# A nanobody against an archaeal DUF371 domain-containing protein

Target sequence: MAVDIVTARGHPNIKATHKSTLEITTEGHLTPKGDCIIAVNADKALADLHPALKEYIRRGYPLAIAIMVKDDPNSIDVFFAKGHRSLQLSDKKSIVVRKSNYINARTLAIKATKAAKDIDRELVEKMKDPSTVVKIIIASAPTRLETIQILFEHLQKQSL

Starting nanobody, numbered sequentially along the chain: QVQLAESGGGLVQAGGSLRLSCAASGRTLRRVNMGWFRQAPGKERDFVAGINDVPGKIYYADSVKGRFTITRDNYKNTLYLQMDSLKPEDTAVYYCKGLFLDLATLEFTTVWGQGTLVTVSS

Modelled complex:
Amino acid sequence: MAVDIVTARGHPNIKATHKSTLEITTEGHLTPKGDCIIAVNADKALADLHPALKEYIRRGYPLAIAIMVKDDPNSIDVFFAKGHRSLQLSDKKSIVVRKSNYINARTLAIKATKAAKDIDRELVEKMKDPSTVVKIIIASAPTRLETIQILFEHLQKQSL
Amino acid sequence: QVQLAESGGGLVQAGGSLRLSCAASGRTLRRVNMGWFRQAPGKERDFVAGINDVPGKIYYADSVKGRFTITRDNYKNTLYLQMDSLKPEDTAVYYCKGLFLDLATLEFTTVWGQGTLVTVSS
Repeated sequence: MAVDIVTARGHPNIKATHKSTLEITTEGHLTPKGDCIIAVNADKALADLHPALKEYIRRGYPLAIAIMVKDDPNSIDVFFAKGHRSLQLSDKKSIVVRKSNYINARTLAIKATKAAKDIDRELVEKMKDPSTVVKIIIASAPTRLETIQILFEHLQKQSL
Repeated sequence: QVQLAESGGGLVQAGGSLRLSCAASGRTLRRVNMGWFRQAPGKERDFVAGINDVPGKIYYADSVKGRFTITRDNYKNTLYLQMDSLKPEDTAVYYCKGLFLDLATLEFTTVWGQGTLVTVSS
């Protein structure tokens, strides 16, 4: 099974206005200049992701990514991206998703269908509260349809 | 491609009841979740109640638990909010929201309705 779940929190300076990237960080501080960040104080960075998930991503498989406020299923957004052979998946602070093909040590996935500015604004408003807990579900499989199936299975588990 | 339309708002005395409806129209999509939000004058939009499509878990804001009931009719593609024991602080514009998957394009989309006004007089 190629899935992992990252738990993170809100911050008053989250704006999520960046047009081409989206970032989740393990760090707890954020200035208003960090406009790609959607969540802070994450319990995992790229280095901490499940090895099976990293293997699928390095094979260039599609990803489905859900962002869900814990215990509030109507505060959810979902999008797709792709893996790539060149992804190192080794950064110890960040997880970055990109609409472009740009790859560096912080990149989780490329060709994303959403960046920070595309995330549901009601969800982003909840992320401005530091007490908000968010779950980021990252699924990868050989086809996009399979990523959706894995994602829905885990969404059902989160609502139990 | 999906449109949501709320109805059933109006003026009601405190202690009274209303039932809101949210009809989905347009191309049939797989529902991920649907829910109700409200916005009082001068305030931010707040969550009221929501339902996952599968396995059908229901959530309520603390302020409405025991008074409001969310249901849906899958045949009519309609989400309902039964509001009982209404209070003046329930006065707001009520919005329906849904997250849908388009199985033809494999894209997720969020849709909001236009809103329906509920006024609760004391």

Nothing here was measured: the structures and all effects on binding are a model's predictions.

## The target's strand, helix and Pro73 loop

What happens when the nanobody receives p.Gly50Ala in CDR2 and p.Phe108Trp in CDR3? The candidate scores below the parent, the best design so far, which stays in place. The binder's Gly50 grazes target Asn74, and its Phe108 lies against target Val78, Phe80 and Phe152. Either enlargement could crowd the interface, but the candidate has no reliable pose to show this.

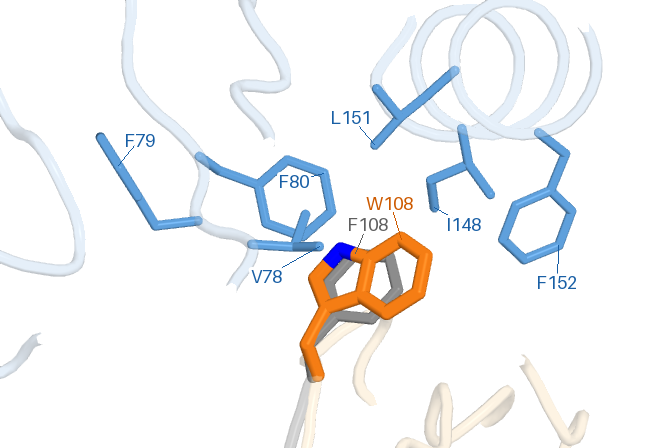
The swap p.Phe108Trp near target Val78, Phe80 and Phe152, with the old side chain gray, the new one orange and target residues blue. In every panel, a dashed line is a polar contact in that particular model; the text counts only contacts that most of the models share.

How do p.Leu106Tyr and p.Phe108Leu fare in CDR3? They bring a predicted loss. The parent's Leu106 rests on target Arg144 and Ile148, while its Phe108 spans strand and helix. A smaller leucine at 108 may leave that greasy patch underfilled, although the new docking is too uncertain to tell.

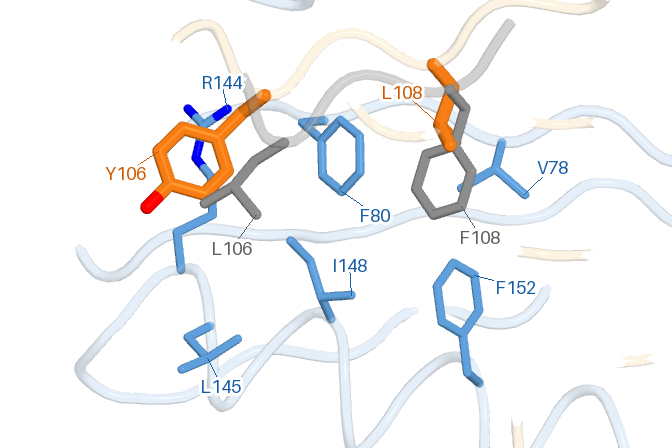
The swaps p.Phe108Leu and p.Leu106Tyr with target Phe80, Arg144, Ile148 and Phe152.

What about p.Val32Ile in CDR1 with p.Asn52Glu in CDR2? This candidate is expected to be a weaker binder. The parent's Val32 meets target Phe152, and its Asn52 meets target Pro73. Isoleucine adds bulk and glutamate brings a charge beside a nonpolar ring; without a dependable pose, either remains suspect.

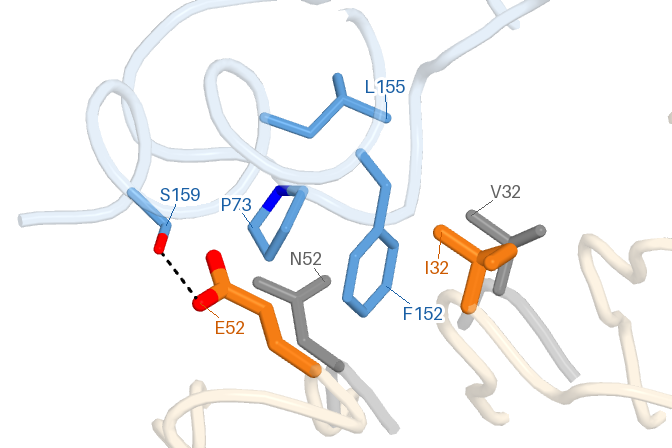
The swaps p.Asn52Glu and p.Val32Ile with target Pro73 and Phe152.

Do the CDR2 swaps p.Ile51Gln and p.Lys57Thr make a difference? The candidate scores about level with the parent, which is retained. Binder position 51 only skims the target loop with either residue. Threonine gives up Lys57's hydrogen bond to the target Leu160 backbone and just brushes target Ser159, suggesting that bond is dispensable. Elsewhere, binder Phe108 gains target Leu151, while binder Leu106 loses its packing on target Arg144.

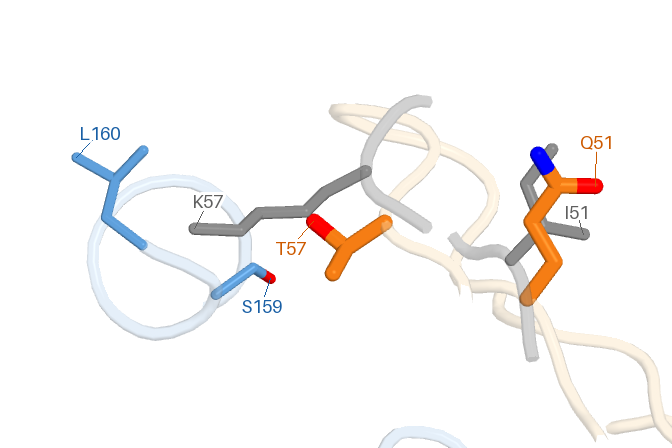
The swaps p.Lys57Thr and p.Ile51Gln with target Ser159 and Leu160.

What follows from p.Val54Ala in CDR2 and p.Leu101Lys in CDR3? The result is inferior by the score. In the parent, Val54 leans on target Gln156, and Leu101 covers target Ile148 and Phe152. Trimming one contact and putting a charge into the other could both hurt, though the model cannot place this candidate reliably.

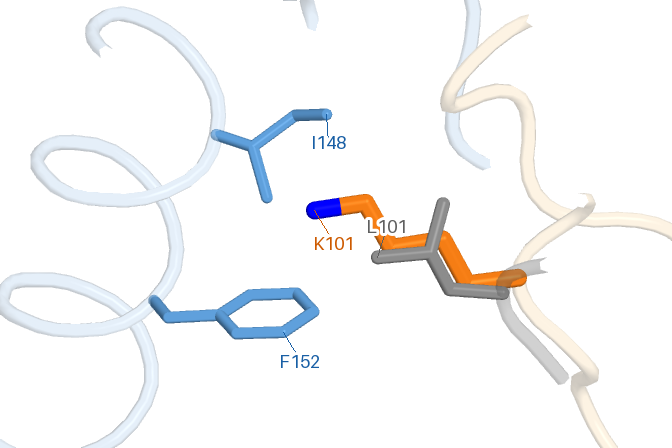
The swap p.Leu101Lys, laid onto the parent's pose, with target Ile148 and Phe152.

How does the nanobody respond to p.Val32Pro and the CDR3 swap p.Leu99Met? A loss is predicted. The parent's Val32 touches target Phe152, and its Leu99 touches target Ile76. Proline might distort CDR1, and flexible methionine might fit less snugly, but no trustworthy pose settles the matter.

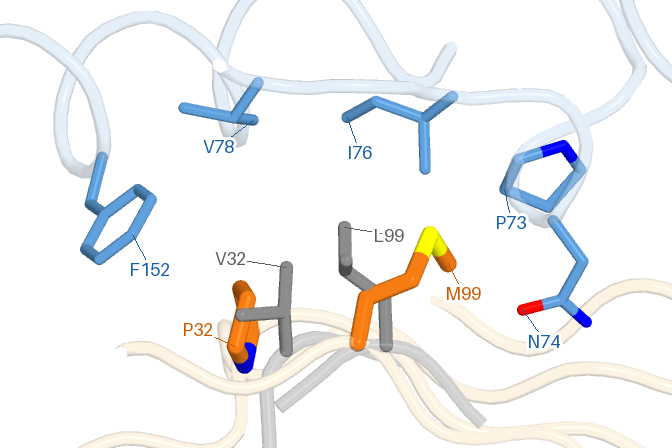
The swaps p.Leu99Met and p.Val32Pro with target Ile76, Val78 and Phe152.

## The loop around target Pro73 and its surroundings

What do p.Gly50Ile and p.Tyr59Trp do in CDR2? They score below the parent. Its Gly50 sits by target Asn74, and its Tyr59 lies on target Pro73. Both replacements are bulkier and may leave the target loop too little room, though their placement is unresolved.

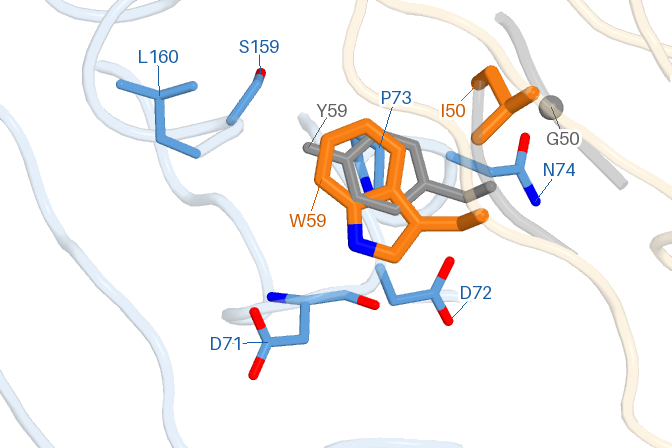
The swaps p.Tyr59Trp and p.Gly50Ile with target Asp72, Pro73 and Asn74.

And p.Asn52Gly with the CDR3 swap p.Glu107Gln? A weaker binder is expected, and its pose is uncertain. Glycine removes the side chain that meets target Pro73. The binder's Glu107 only grazes target Phe80 and Arg144, but neutralizing it might sacrifice some attraction to the arginine.

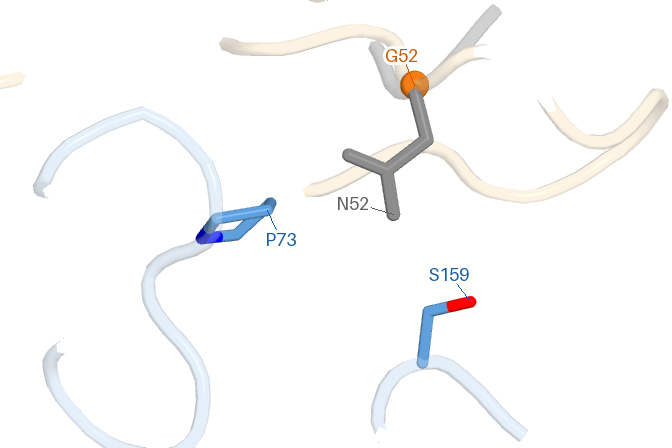
The swap p.Asn52Gly, laid onto the parent's pose, with target Pro73 and Ser159.

Where do p.Tyr59Val and p.Leu101Gly leave the design? It is inferior by the score. The binder loses the ring that covers target Pro73 and the side chain that covers target Ile148 and Phe152. Less buried nonpolar surface is a plausible cause, although no firm pose confirms it.

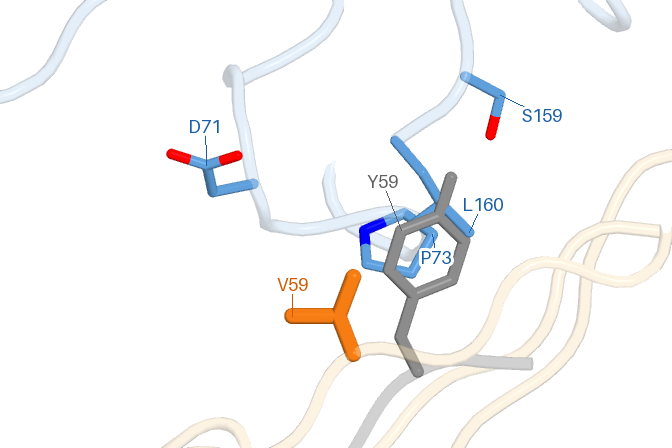
The swap p.Tyr59Val with target Asp71 and Pro73.

What comes of p.Arg30Lys in CDR1 with p.Gly50Arg? The pair brings a predicted loss and no dependable pose. Lysine keeps the charge of the binder's Arg30 but lacks its flat end group, which may suit target Phe152. At 50, a long arginine may not fit beside target Asn74.

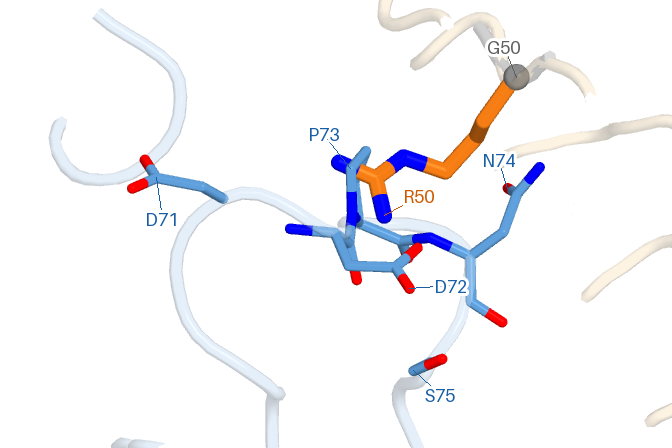
The swap p.Gly50Arg, laid onto the parent's pose, with target Asp72, Pro73 and Asn74.

How do p.Gly35Tyr in CDR1 and p.Tyr59Ile compare with the parent? They score below it. The binder's Gly35 lies at the fringe of target Asn74, where a tyrosine could be cramped, and isoleucine at 59 offers target Pro73 no flat ring. Both explanations are tentative, since the docking is unclear.

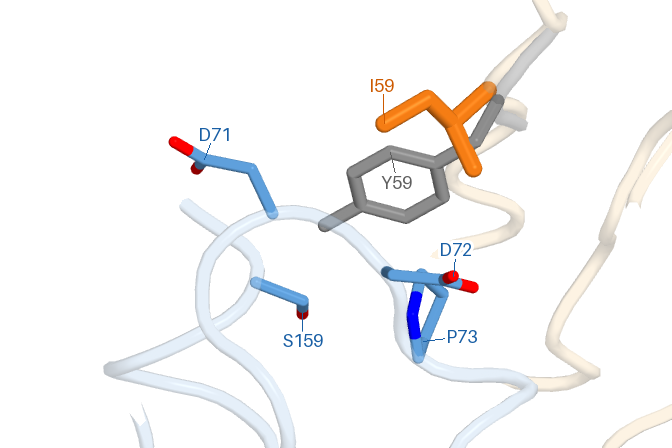
The swap p.Tyr59Ile, laid onto the parent's pose, with target Asp72 and Pro73.

## The helix around target Phe152 and the neighboring loop

What is the effect of p.Leu101Glu with p.Phe108Trp? The candidate is expected to be a weaker binder, and it cannot be placed with confidence. Both original side chains meet target Phe152. Burying glutamate on this oily surface would be costly, and tryptophan may fit it differently from phenylalanine.

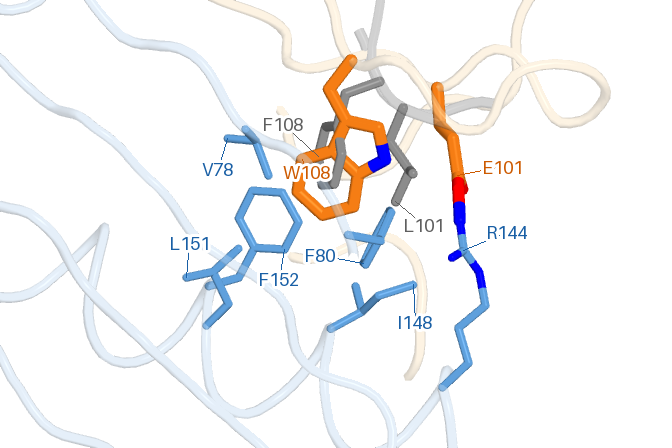
The swaps p.Phe108Trp and p.Leu101Glu with target Val78, Phe80, Ile148 and Phe152.

What do the CDR1 swaps p.Arg30Tyr and p.Asn33Thr bring? A large predicted gain makes this candidate the new parent. Binder Tyr30 still meets target Phe152, now ring against ring. Thr33 drops Asn33's hydrogen bond to the target Pro73 backbone and only brushes target Asn74 and Ile76. Binder Asn52 takes over that bond and also bonds to target Asn74. Binder Phe47 reaches target Asp72, while binder Lys97 loses its salt bridge to target Asp120. Aromatic packing or the rearranged bonding could explain the gain; neither swap is tested alone.

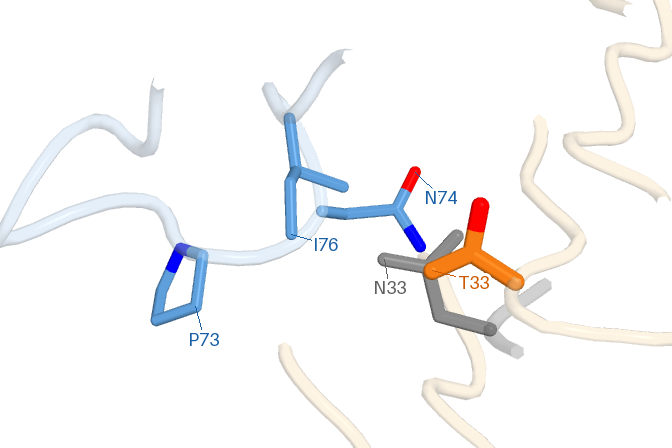
The swap p.Asn33Thr with target Pro73, Asn74 and Ile76.

What happens on adding p.Leu29Phe in CDR1 and p.Pro55Ile in CDR2? The candidate is superior by the score and becomes the parent, carrying both earlier CDR1 swaps. Binder position 29 has no lasting target contact before or after. Where Pro55 met target Gln156, Ile55 lies on target Pro73 and Ser159, perhaps helping by bridging loop and helix. Binder Val54 gains a backbone hydrogen bond to target Gln156, and binder Lys97 regains its salt bridge. The hydrogen bonds from binder Met34 and Asn52 to target Asn74 disappear, as does the contact with target Asp72. An indirect contribution from Phe29 remains possible.

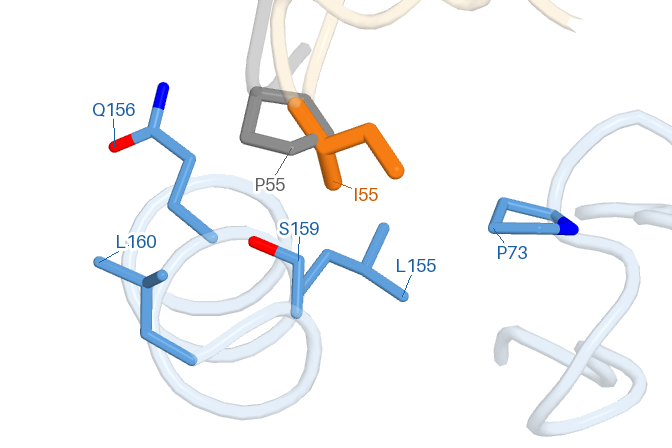
The swap p.Pro55Ile with target Pro73, Gln156 and Ser159.

How does this parent take p.Asn52Tyr with p.Phe108Trp? The candidate scores far below it and is set aside. Binder Tyr52 touches target Pro73 but loses the hydrogen bond to its backbone. Binder Trp108 keeps target Val78, Phe80 and Phe152 but loses Ile148. Binder Val54 and Ile55 slip from target Phe152 and Pro73 toward Gln156, and binder Lys57 loses its bond to the target Ser159 backbone. The larger rings may push the surfaces out of register.

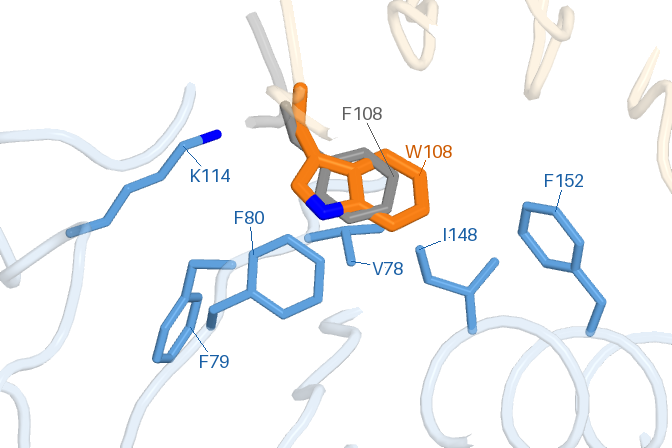
The swap p.Phe108Trp with target Val78, Phe80, Ile148 and Phe152.

What about p.Leu101Ala with p.Phe108Leu? This is expected to be a much weaker binder. The parent's Leu101 and Phe108 both cover target Ile148, and Phe108 also reaches target Val78, Phe80 and Phe152. Shrinking both probably hollows out the hydrophobic contact, though no reliable pose emerges.

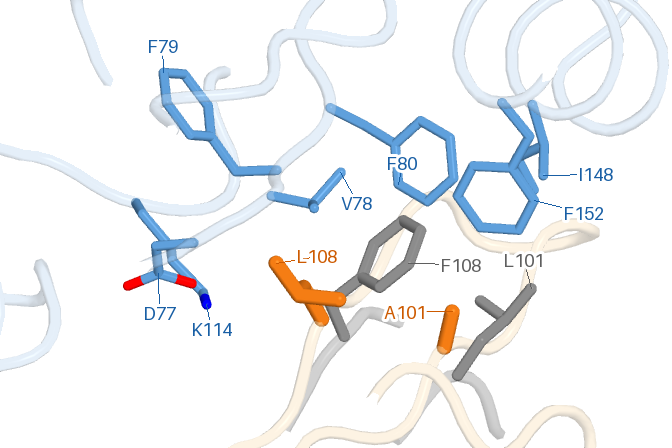
The swaps p.Phe108Leu and p.Leu101Ala, laid onto the parent's pose, with target Val78, Phe80, Ile148 and Phe152.

How do p.Tyr59Phe and p.Leu106Phe perform? The score is essentially unchanged, so the parent stays. Binder Phe59 still rests on target Pro73, suggesting the hydroxyl matters little. Binder Phe106 keeps the backbone hydrogen bond to target Arg144 and adds packing on target Phe80, Arg144, Leu145 and Ile148. The contacts do not explain why this extra coverage brings no gain.

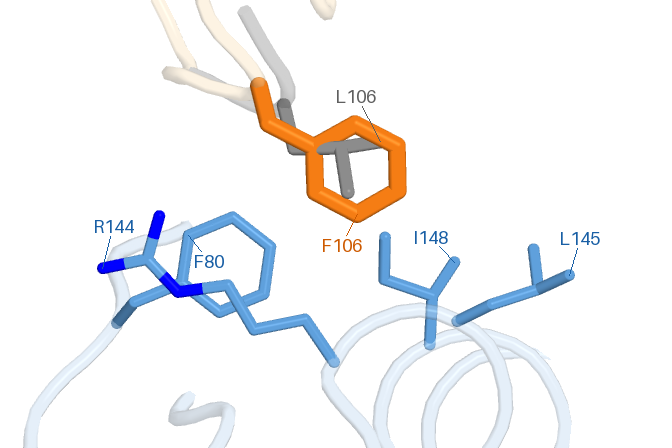
The swap p.Leu106Phe with target Phe80, Arg144, Leu145 and Ile148.

## The whole interface

The best design carries p.Leu29Phe, p.Arg30Tyr, p.Asn33Thr and p.Pro55Ile. It scores far above the starting nanobody, and its interface is predicted with confidence.

Its sequence: QVQLAESGGGLVQAGGSLRLSCAASGRTFYRVTMGWFRQAPGKERDFVAGINDVIGKIYYADSVKGRFTITRDNYKNTLYLQMDSLKPEDTAVYYCKGLFLDLATLEFTTVWGQGTLVTVSS

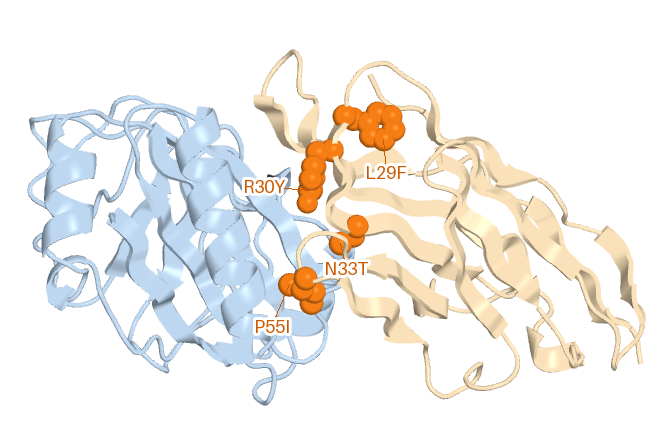
The final complex, with the target pale blue, the binder pale orange and side chains that differ from the start as orange spheres.

Every candidate combines swaps, so preferences at single positions are inferences. The predictions favor hydrophobic cover for target Val78, Phe80, Ile148 and Phe152, supplied by phenylalanine at binder position 108, leucine at 101, tyrosine at 30 and valine at 54. Binder Leu99 extends this cover to target Ile76.

Around target Pro73, they favor a backbone hydrogen bond from binder Asn52, isoleucine at 55, and tyrosine or phenylalanine at 59. At the edges, binder Lys97 pairs with target Asp120 and Glu122, and framework Phe37 and Trp112 rest on that glutamate. Binder position 106 bonds to target Arg144 through backbone and appears to accept leucine or phenylalanine.

The predictions argue against charging or shortening binder Leu101, exchanging Phe108 for leucine or tryptophan, replacing Asn52 with glycine, glutamate or tyrosine, and adding bulk at Gly35 or Gly50 beside target Asn74.